The starting design is an antibody Fv modelled against an Immunity protein 63 domain-containing protein from Eubacteriales. Its heavy chain (HC) and light chain (LC) sit across several target helices and an adjoining loop.

Target sequence: MNAKECMIEADKLLQKWSCYSIENRRYIEKIFNGSNRYDMMLNVDVMQKQAKIYVLERGVTIYEYRTERKEIVIYAVLRDIIGIISDTFIRDSYVDEKGYLHFTENVSNYRKKIADEAFSLMGEPYNEWNRQGIFYLGF

Starting design: VH: QVQLVQSGAEVKKPGASVKVSCKAFGYDFEYLIIHWVRQAPGQGLEWVGWILLEDGETNYAQKFQGRVTMTRDTSISTAYMELSRLRSDDTAVYYCARKRSNGLFIQIWGQGTMVTVSS VL: DIQMTQSPSSVSASVGDRVTIACRASESITFAFNWYQQRPGKAPQLLIYAGQLLASGVPSRFSGSGSGTDFTLTINSLQPEDFATYYCQQKKNDLYTFGGGTKLEIK

Modelled complex:
């Protein structure tokens, strides 16, 4: 596997989802090219036969997972992008002029509804992994 | 508070070009995407295209391909729309508008710029 | 480009009436479907997003419903300030399309 193939496939899958936009594609590029400097942001290093999926906090790796499976890399990217969009969606929907969140539905249920719809468009194995609740690739 | 301020009204002859500006004001720590939407007198809204201010990538409605050019100057957070080979049916109010990064909807609209094309 | 068919193009109604406006997309749409209100001489304002969620400050007499290709906007108990033009709008593949609009006029 190589980084370009992973990026192209993630982009292709996400384009099936109407909520996906150009700024999300730019973010995918940062995940793979080492320019994603913000805390708690996903990074992926693709090596000859495996990939390292990791999250940094202040320069320290707080989560790291290594895999030879391209689909696990793609799933991590899909989950991260869908999560960012759903969090922004919730924030934009329910933050009043004073900055307080006024969400009338359970946030977790609504986030799950958004994720379930997005992943149903992504297909297998991603749809099943989402139904199983796999987070940070707890494989 | 984010605000979009557009350049003033324009009167043009058929065959000319027009360039409308849209300056963004206020705090914004996210990437800006500026949309252009036009509305002919008594008519509906028509999406023209968008520009990503970070790197200048554009996407245009098929109707405007080849006649519209969107640009920006990131140092002053200003987007531009240029429409060439103007016709009388290009007479409209042209709005710039922005979507919040990762958001689902266009929320912030400029005041509109009237472009009149007449002989 | 996705096409949006909005109906009716105009409605005459009285204060207190209930009005329903329909919008049909040429392709199925998920969450990226919105309604805007435009008062005469003003820029459009977001009214409903994601098909059913009220924008901040929008009264509860407005509601949205639908999924896939068919969406509706309902206004219960019209108020004088509701006489405006309403537009549906969708996004897919970074392309945006508005419906033709529905002008709501006082009877």
């Amino acid at each position: 596997m190589n980084a370009k193939e992973c990026m192209i496939e993630a982009d292709k899958l996400l384009q099936k989802w109407s909520c996906y936009s150009i700024e999300n594609r730019r973010y995918i590029e940062k995940i793979f090219n080492g320019s994603n400097r913000y805390d708690m942001m996903l990074n992926v290093d693709v090596m000859q036969k495996q990939a390292k999926i990791y999250v940094l906090e202040r320069g320290v790796t707080i989560y790291e997972y290594r895999t030879e499976r391209k689909e696990i890399v793609i799933y991590a990217v899909l989950r991260d992008i869908i999560g960012i969009i759903s969090d922004t969606f919730i924030r934009d929907s329910y933050v009043d002029e004073k900055g307080y969140l006024h969400f009338t539905e359970n946030v977790s249920n609504y986030r799950k509804k958004i994720a379930d719809e997005a992943f149903s468009l992504m297909g297998e194995p991603y749809n099943e992994w989402n139904r199983q609740g796999i987070f940070y690739l707890g494989f | 508070q984010v605000q979009l301020v557009q350049s003033g009204a324009e009167v043009k002859k058929p065959g000319a070009s027009v360039k409308v500006s849209c300056k963004a004001f206020g705090y914004d720590f996210e990437y800006l995407i500026i949309h252009w939407v036009r509305q002919a007198p008594g008519q509906g809204l028509e999406w023209v295209g968008w520009i990503l201010l970070e790197d200048g990538e554009t996407n245009y409605a098929q109707k405007f391909q080849g006649r519209v050019t969107m640009t920006r100057d990131t140092s002053i957070s200003t987007a531009y729309m240029e429409l060439s080979r103007l016709r009388s049916d290009d007479t409209a109010v042209y709005y710039c508008a922005r979507k919040r990064s990762n958001g689902l909807f266009i929320q912030i609209w400029g005041q509109g710029t009237m472009v009149t094309v007449s002989s | 480009d996705i096409q949006m068919t909005q109906s009716p193009s105009s409605v005459s109604a009285s204060v207190g009436d209930r009005v329903t406006i329909a919008c049909r997309a040429s392709e199925s749409i998920t969450f990226a479907f919105n309604w805007y209100q435009q008062r005469p001489g003003k820029a459009p304002q977001l009214l409903i997003y994601a098909g059913q969620l009220l924008a901040s400050g929008v009264p509860s007499r407005f509601s949205g419903s639908g999924s896939g290709t068919d969406f509706t906007l309902t206004i219960n108990s019209l108020q004088p300030e509701d006489f405006a033009t309403y537009y549906c709008q969708q996004k897919k593949n970074d392309l945006y399309t508005f419906g033709g609009g529905t002008k709501l006029e006082i009877k």

With each chain numbered sequentially, HC E54, D55 and E57 in CDR-H2 face the basic target residues R26 and K30. CDR-H3 reverses the charges, pairing HC K99 with target E23 and HC R100 with target D92. The LC covers the target's S18 to S21 loop and a largely hydrophobic patch around target F89, Y110 and I114. All structures and outcomes here are computed, and none has been confirmed by experiment. Each round is compared with the best design so far, called the reference.

Round 1 makes LC A32T in CDR-L1, and the modelled interface improves. Alanine only rests against target S18. Threonine, with an added hydroxyl and methyl, hydrogen-bonds to that serine and also touches target C19. These gains seem to outweigh the loss of the HC E54 and R100 salt bridges, and the edit is kept.

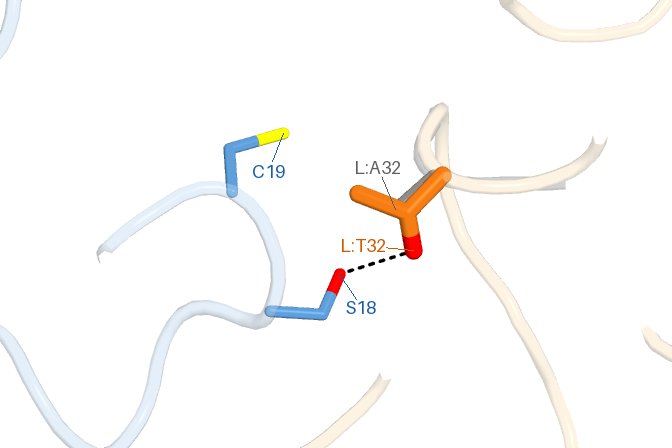
LC A32T beside target S18 and C19, with the old side chain gray, the new one orange and target residues blue. Only one of the repeated predictions is pictured each time, with dashes for its possible hydrogen bonds; the text counts only contacts that most of the models share.

Round 2 combines HC L104F + LC T32K + LC L53Y, which the calculation strongly disfavors. In the reference, these positions meet target T88 and F89, S18 and C19, and Y110, respectively. Larger side chains may crowd those surfaces, but the variant cannot be placed reliably and no single edit can be blamed.

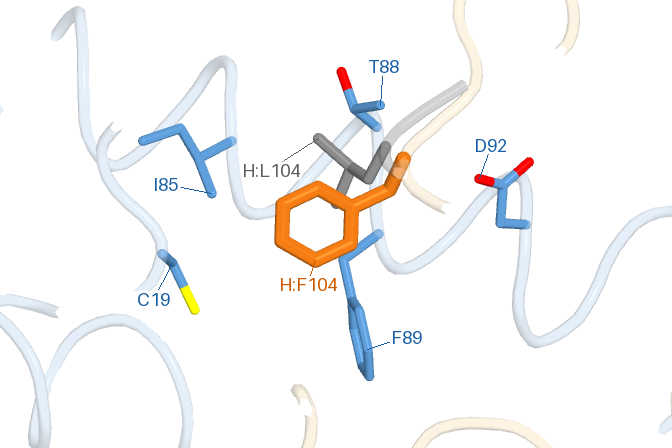
HC L104F among target C19, I85, T88, F89 and D92.

In round 3, HC L52K in CDR-H2 is expected to reduce affinity sharply. Leucine lies against target R26, so lysine would put a positive charge beside an arginine. Repulsion is plausible, although there is no dependable pose to show it.

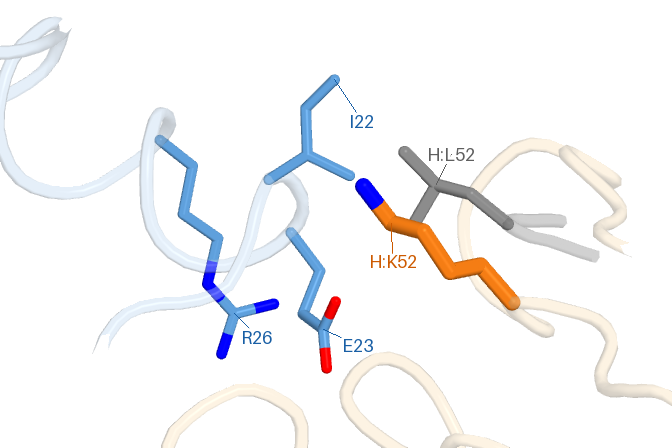
HC L52K near target I22, E23 and R26.

Round 4 shortens a CDR-H3 side chain with HC Q107N, and the modelled interface deteriorates. Neither amide consistently touches the target. HC R100 regains its salt bridge, but HC F105 and LC Y49 lose contact with target F89, suggesting an indirect effect through loop shape.

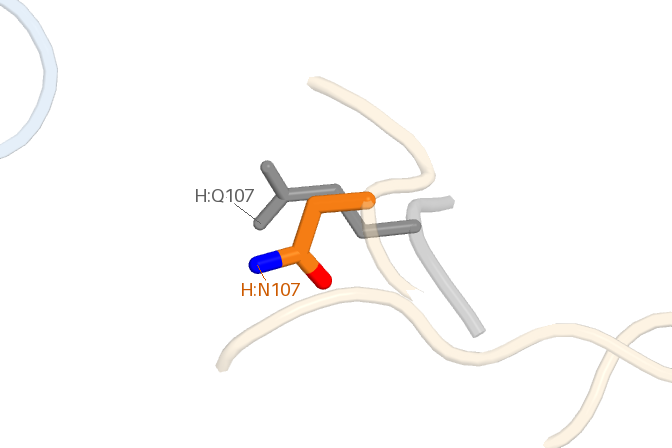
HC Q107N, with no target residue close enough to draw.

Round 5, LC A50F in CDR-L2, is computed to be unfavorable. Alanine sits against target F89, and phenylalanine reaches target Y110 as well. Meanwhile LC F31 loses target F89 and I114, and LC T30 loses target E117. The ring apparently gains its contact at its neighbors' expense.

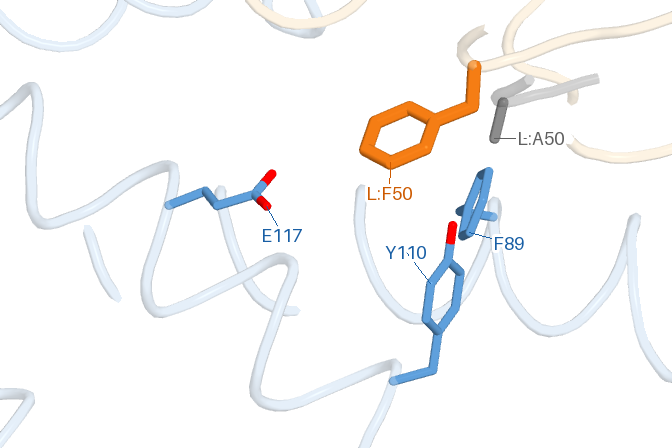
LC A50F with target F89, Y110 and E117.

Round 6 tries HC Y31R + LC F31V + LC K91E and is heavily disfavored by the calculation. The edits remove one ring from target E23, R26 and K30, take another from the hydrophobic patch, and reverse the charge of a lysine that bonds to target S18 and S21. No trustworthy pose emerges, and the effects cannot be separated.

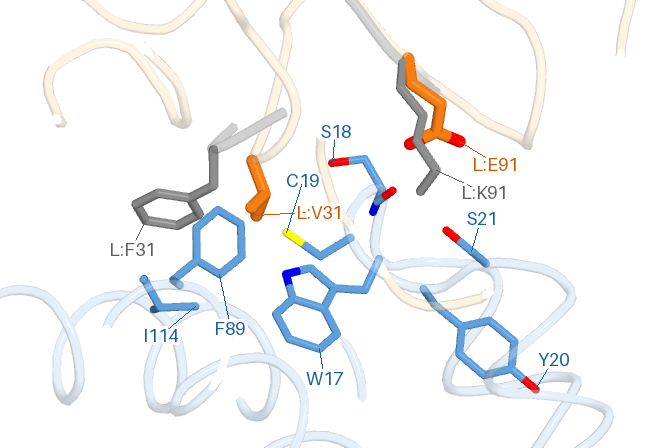
LC F31V and LC K91E laid onto the reference pose, near target W17 to S21, F89 and I114.

In round 7, HC Y31D in CDR-H1 is expected to reduce affinity. Tyrosine's broad contact with target E23, R26 and K30 gives way to a salt bridge with that lysine, while HC E30 loses its own bridge to it. The binder seems to give up packing merely to move an existing ion pair.

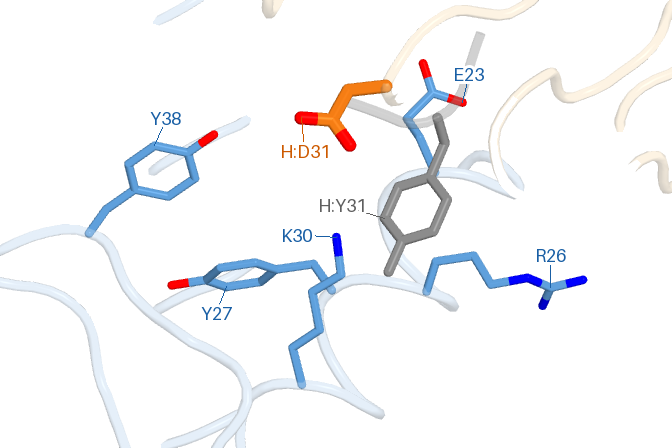
HC Y31D near target E23, R26, Y27 and K30.

Round 8 makes HC L104I in CDR-H3, leaving predicted affinity about the same. Leucine touches target T88 and F89, whereas isoleucine touches target C19 and F89. Either isomer appears to suit this hydrophobic spot, and the reference still carries only LC A32T.

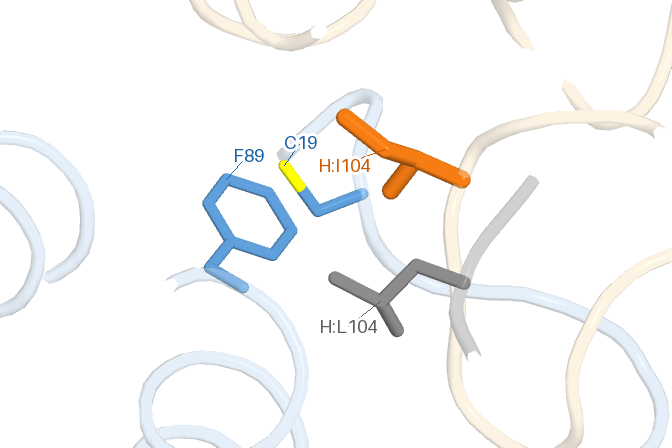
HC L104I beside target C19 and F89, with the old binder laid onto the new pose.

With LC A50N in round 9, the modelled interface deteriorates. Asparagine keeps the contact with target F89 and adds a hydrogen bond to target Y110, yet LC Y49 parts from target F89 and LC T30 from target E117. Since both aromatic and polar replacements disturb neighbors, size is the likely problem.

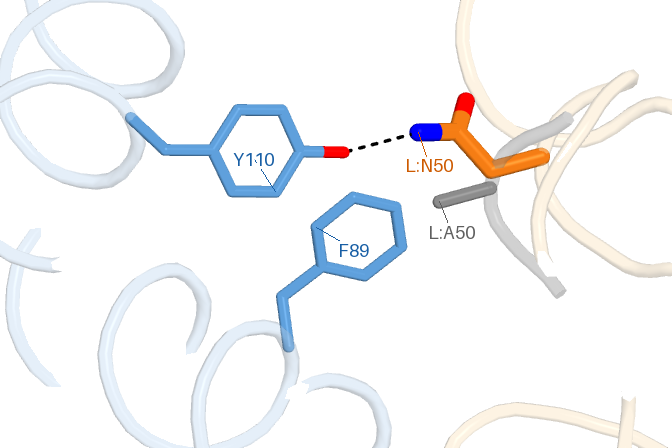
LC A50N beside target F89 and Y110.

Round 10, HC L104V + LC T32G + LC K91N, is computed to be highly unfavorable. All three side chains shrink, which could weaken packing against target F89 and hydrogen bonding around target S18. The pose is too uncertain to tell which change matters.

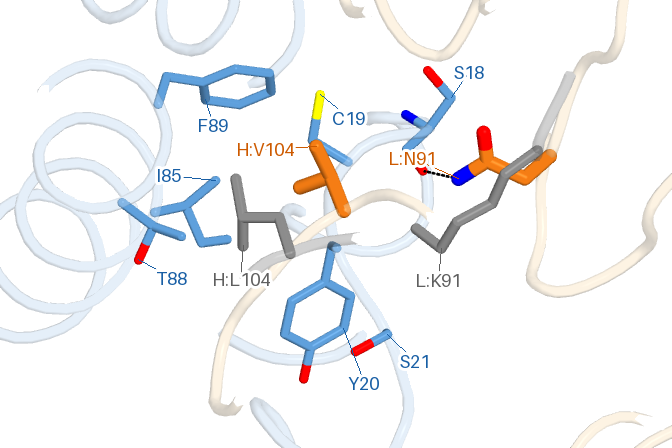
HC L104V and LC K91N with target S18 to S21, I85, T88 and F89.

Round 11 trims CDR-H1 with HC I33V, which is favored by the calculation. Isoleucine leans on target I22, while valine meets target E23 instead, and HC E57 also loses its contact with target I22. These contacts do not readily explain the gain. The edit joins the reference.

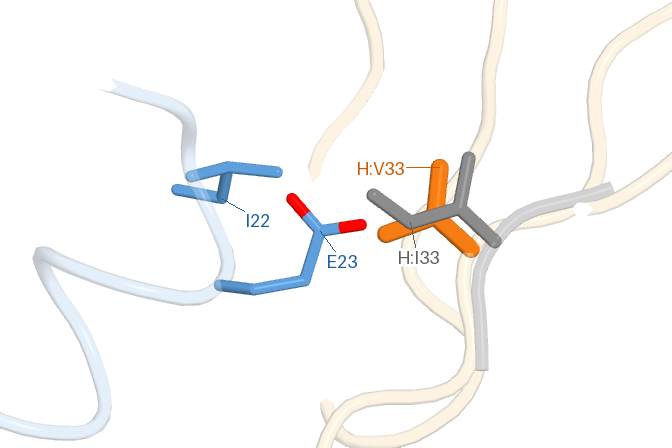
HC I33V beside target I22 and E23.

In round 12, LC I29S in CDR-L1 is expected to enhance affinity. Isoleucine has no stable target contact, and serine only grazes target S18. The larger change is in CDR-L3, where LC N93 gains hydrogen bonds to the backbone of target Q15, W17 and S18, although LC K91 loses its bond to target S21. A smaller residue may let the LC loops settle differently against the target. This edit is carried forward.

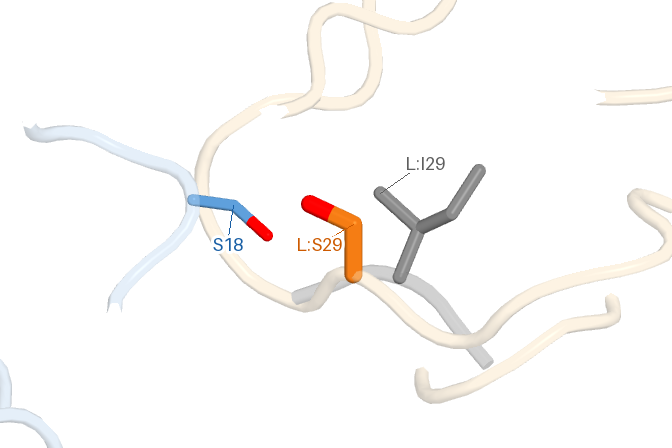
LC I29S near target S18.

Round 13 makes LC K91E alone, and the modelled interface deteriorates markedly. This CDR-L3 lysine donates hydrogen bonds to the backbone of target S18 and C19. Glutamate cannot donate to carbonyl oxygens and merely brushes the loop. LC N93 also loses its bonds to target W17 and S18, so the lysine probably anchors a wider network.

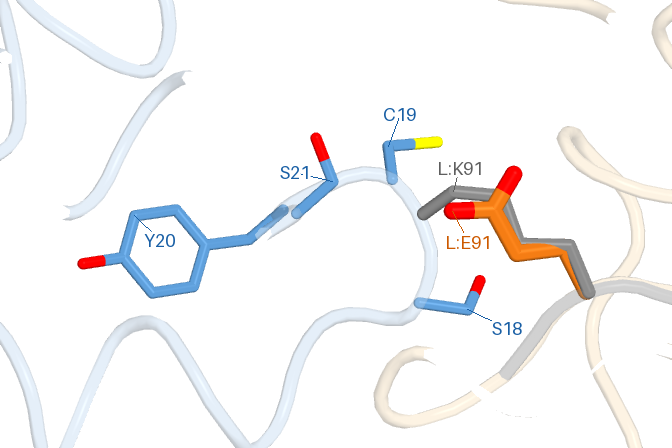
LC K91E beside target S18 to S21.

Round 14 combines HC E30T + LC Q52R + LC L53I, a set computed to be favorable. In CDR-H1, threonine gives up glutamate's salt bridge to target K30. In CDR-L2, arginine only skims target Y110, as glutamine does, while isoleucine adds target F89 to leucine's contact with target Y110. The pose shifts, and HC Y31 leaves target R26 and K30. Fuller coverage of the aromatic patch may help, but no edit is isolated. All three are kept.

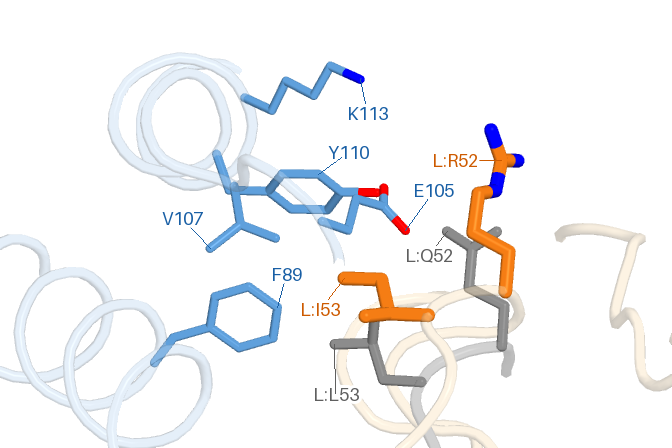
LC L53I and LC Q52R with target F89, E105, V107, Y110 and K113.

In round 15, LC K91D is expected to reduce affinity greatly. Aspartate cannot replace lysine's hydrogen bonds to the backbone of target S18 and C19, and the variant finds no reliable pose. As with glutamate, a negative charge probably sits poorly against those carbonyls.

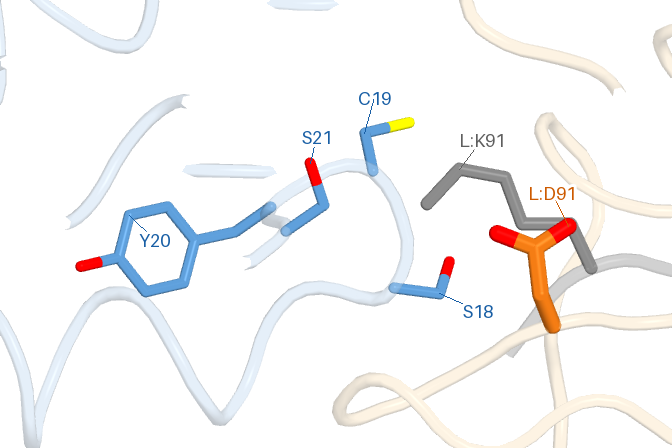
LC K91D beside target S18 to S21.

Round 16, HC Y31A, is computed to be roughly neutral, and the reference stays. Neither side chain holds a target contact, although HC D55 loses its salt bridge to target R26. The contrast with round 7 suggests that this ring matters when the pose brings it against the target, though the replacements also differ.

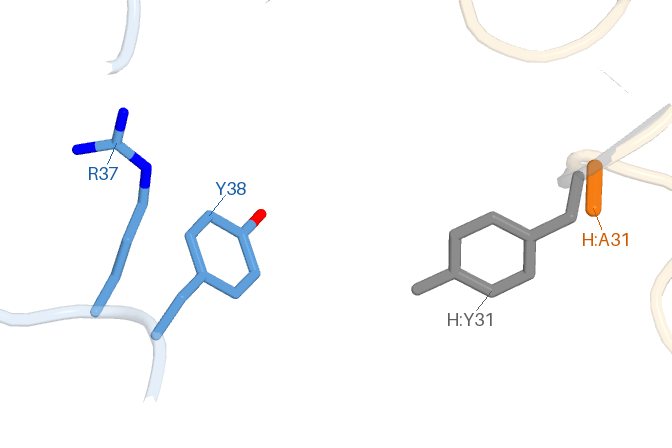
HC Y31A with target R37 and Y38.

The best design is therefore that of round 14, carrying HC E30T + HC I33V + LC I29S + LC A32T + LC Q52R + LC L53I. The calculation strongly favors it over the start, and its interface is predicted with confidence.

Final design: VH: QVQLVQSGAEVKKPGASVKVSCKAFGYDFTYLVIHWVRQAPGQGLEWVGWILLEDGETNYAQKFQGRVTMTRDTSISTAYMELSRLRSDDTAVYYCARKRSNGLFIQIWGQGTMVTVSS VL: DIQMTQSPSSVSASVGDRVTIACRASESSTFTFNWYQQRPGKAPQLLIYAGRILASGVPSRFSGSGSGTDFTLTINSLQPEDFATYYCQQKKNDLYTFGGGTKLEIK

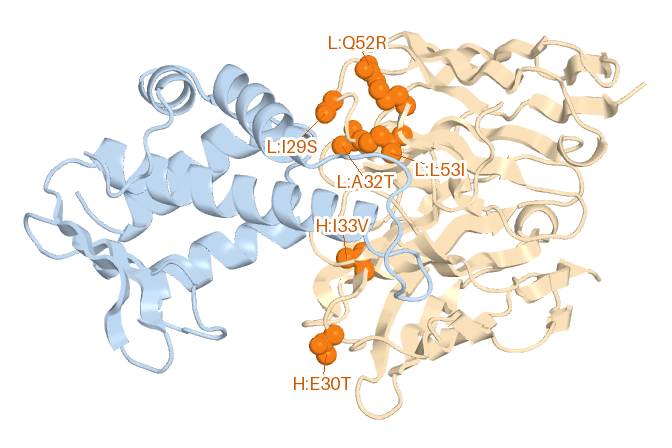
The final complex, with the target pale blue, the binder pale orange and side chains that differ from the start as orange spheres.

Against this target, the predictions favor hydrogen-bond donors facing the backbone around target S18, supplied by LC K91 and N93, with serine at LC 29 and threonine at LC 32 nearby. On the patch around target F89 and Y110, they favor hydrophobic cover from LC F31, Y49 and I53 around a small LC A50, with leucine or isoleucine at HC 104 next to target C19. The best model also pairs HC E54 and D55 with target K30 and R26, and HC K99 and R100 with target E23 and D92, although no round tests those positions. The predictions argue most strongly against an acid at LC 91 or lysine at HC 52. They also disfavor enlarging LC 50, shortening HC Q107 to asparagine, and trading a packed tyrosine at HC 31 for aspartate.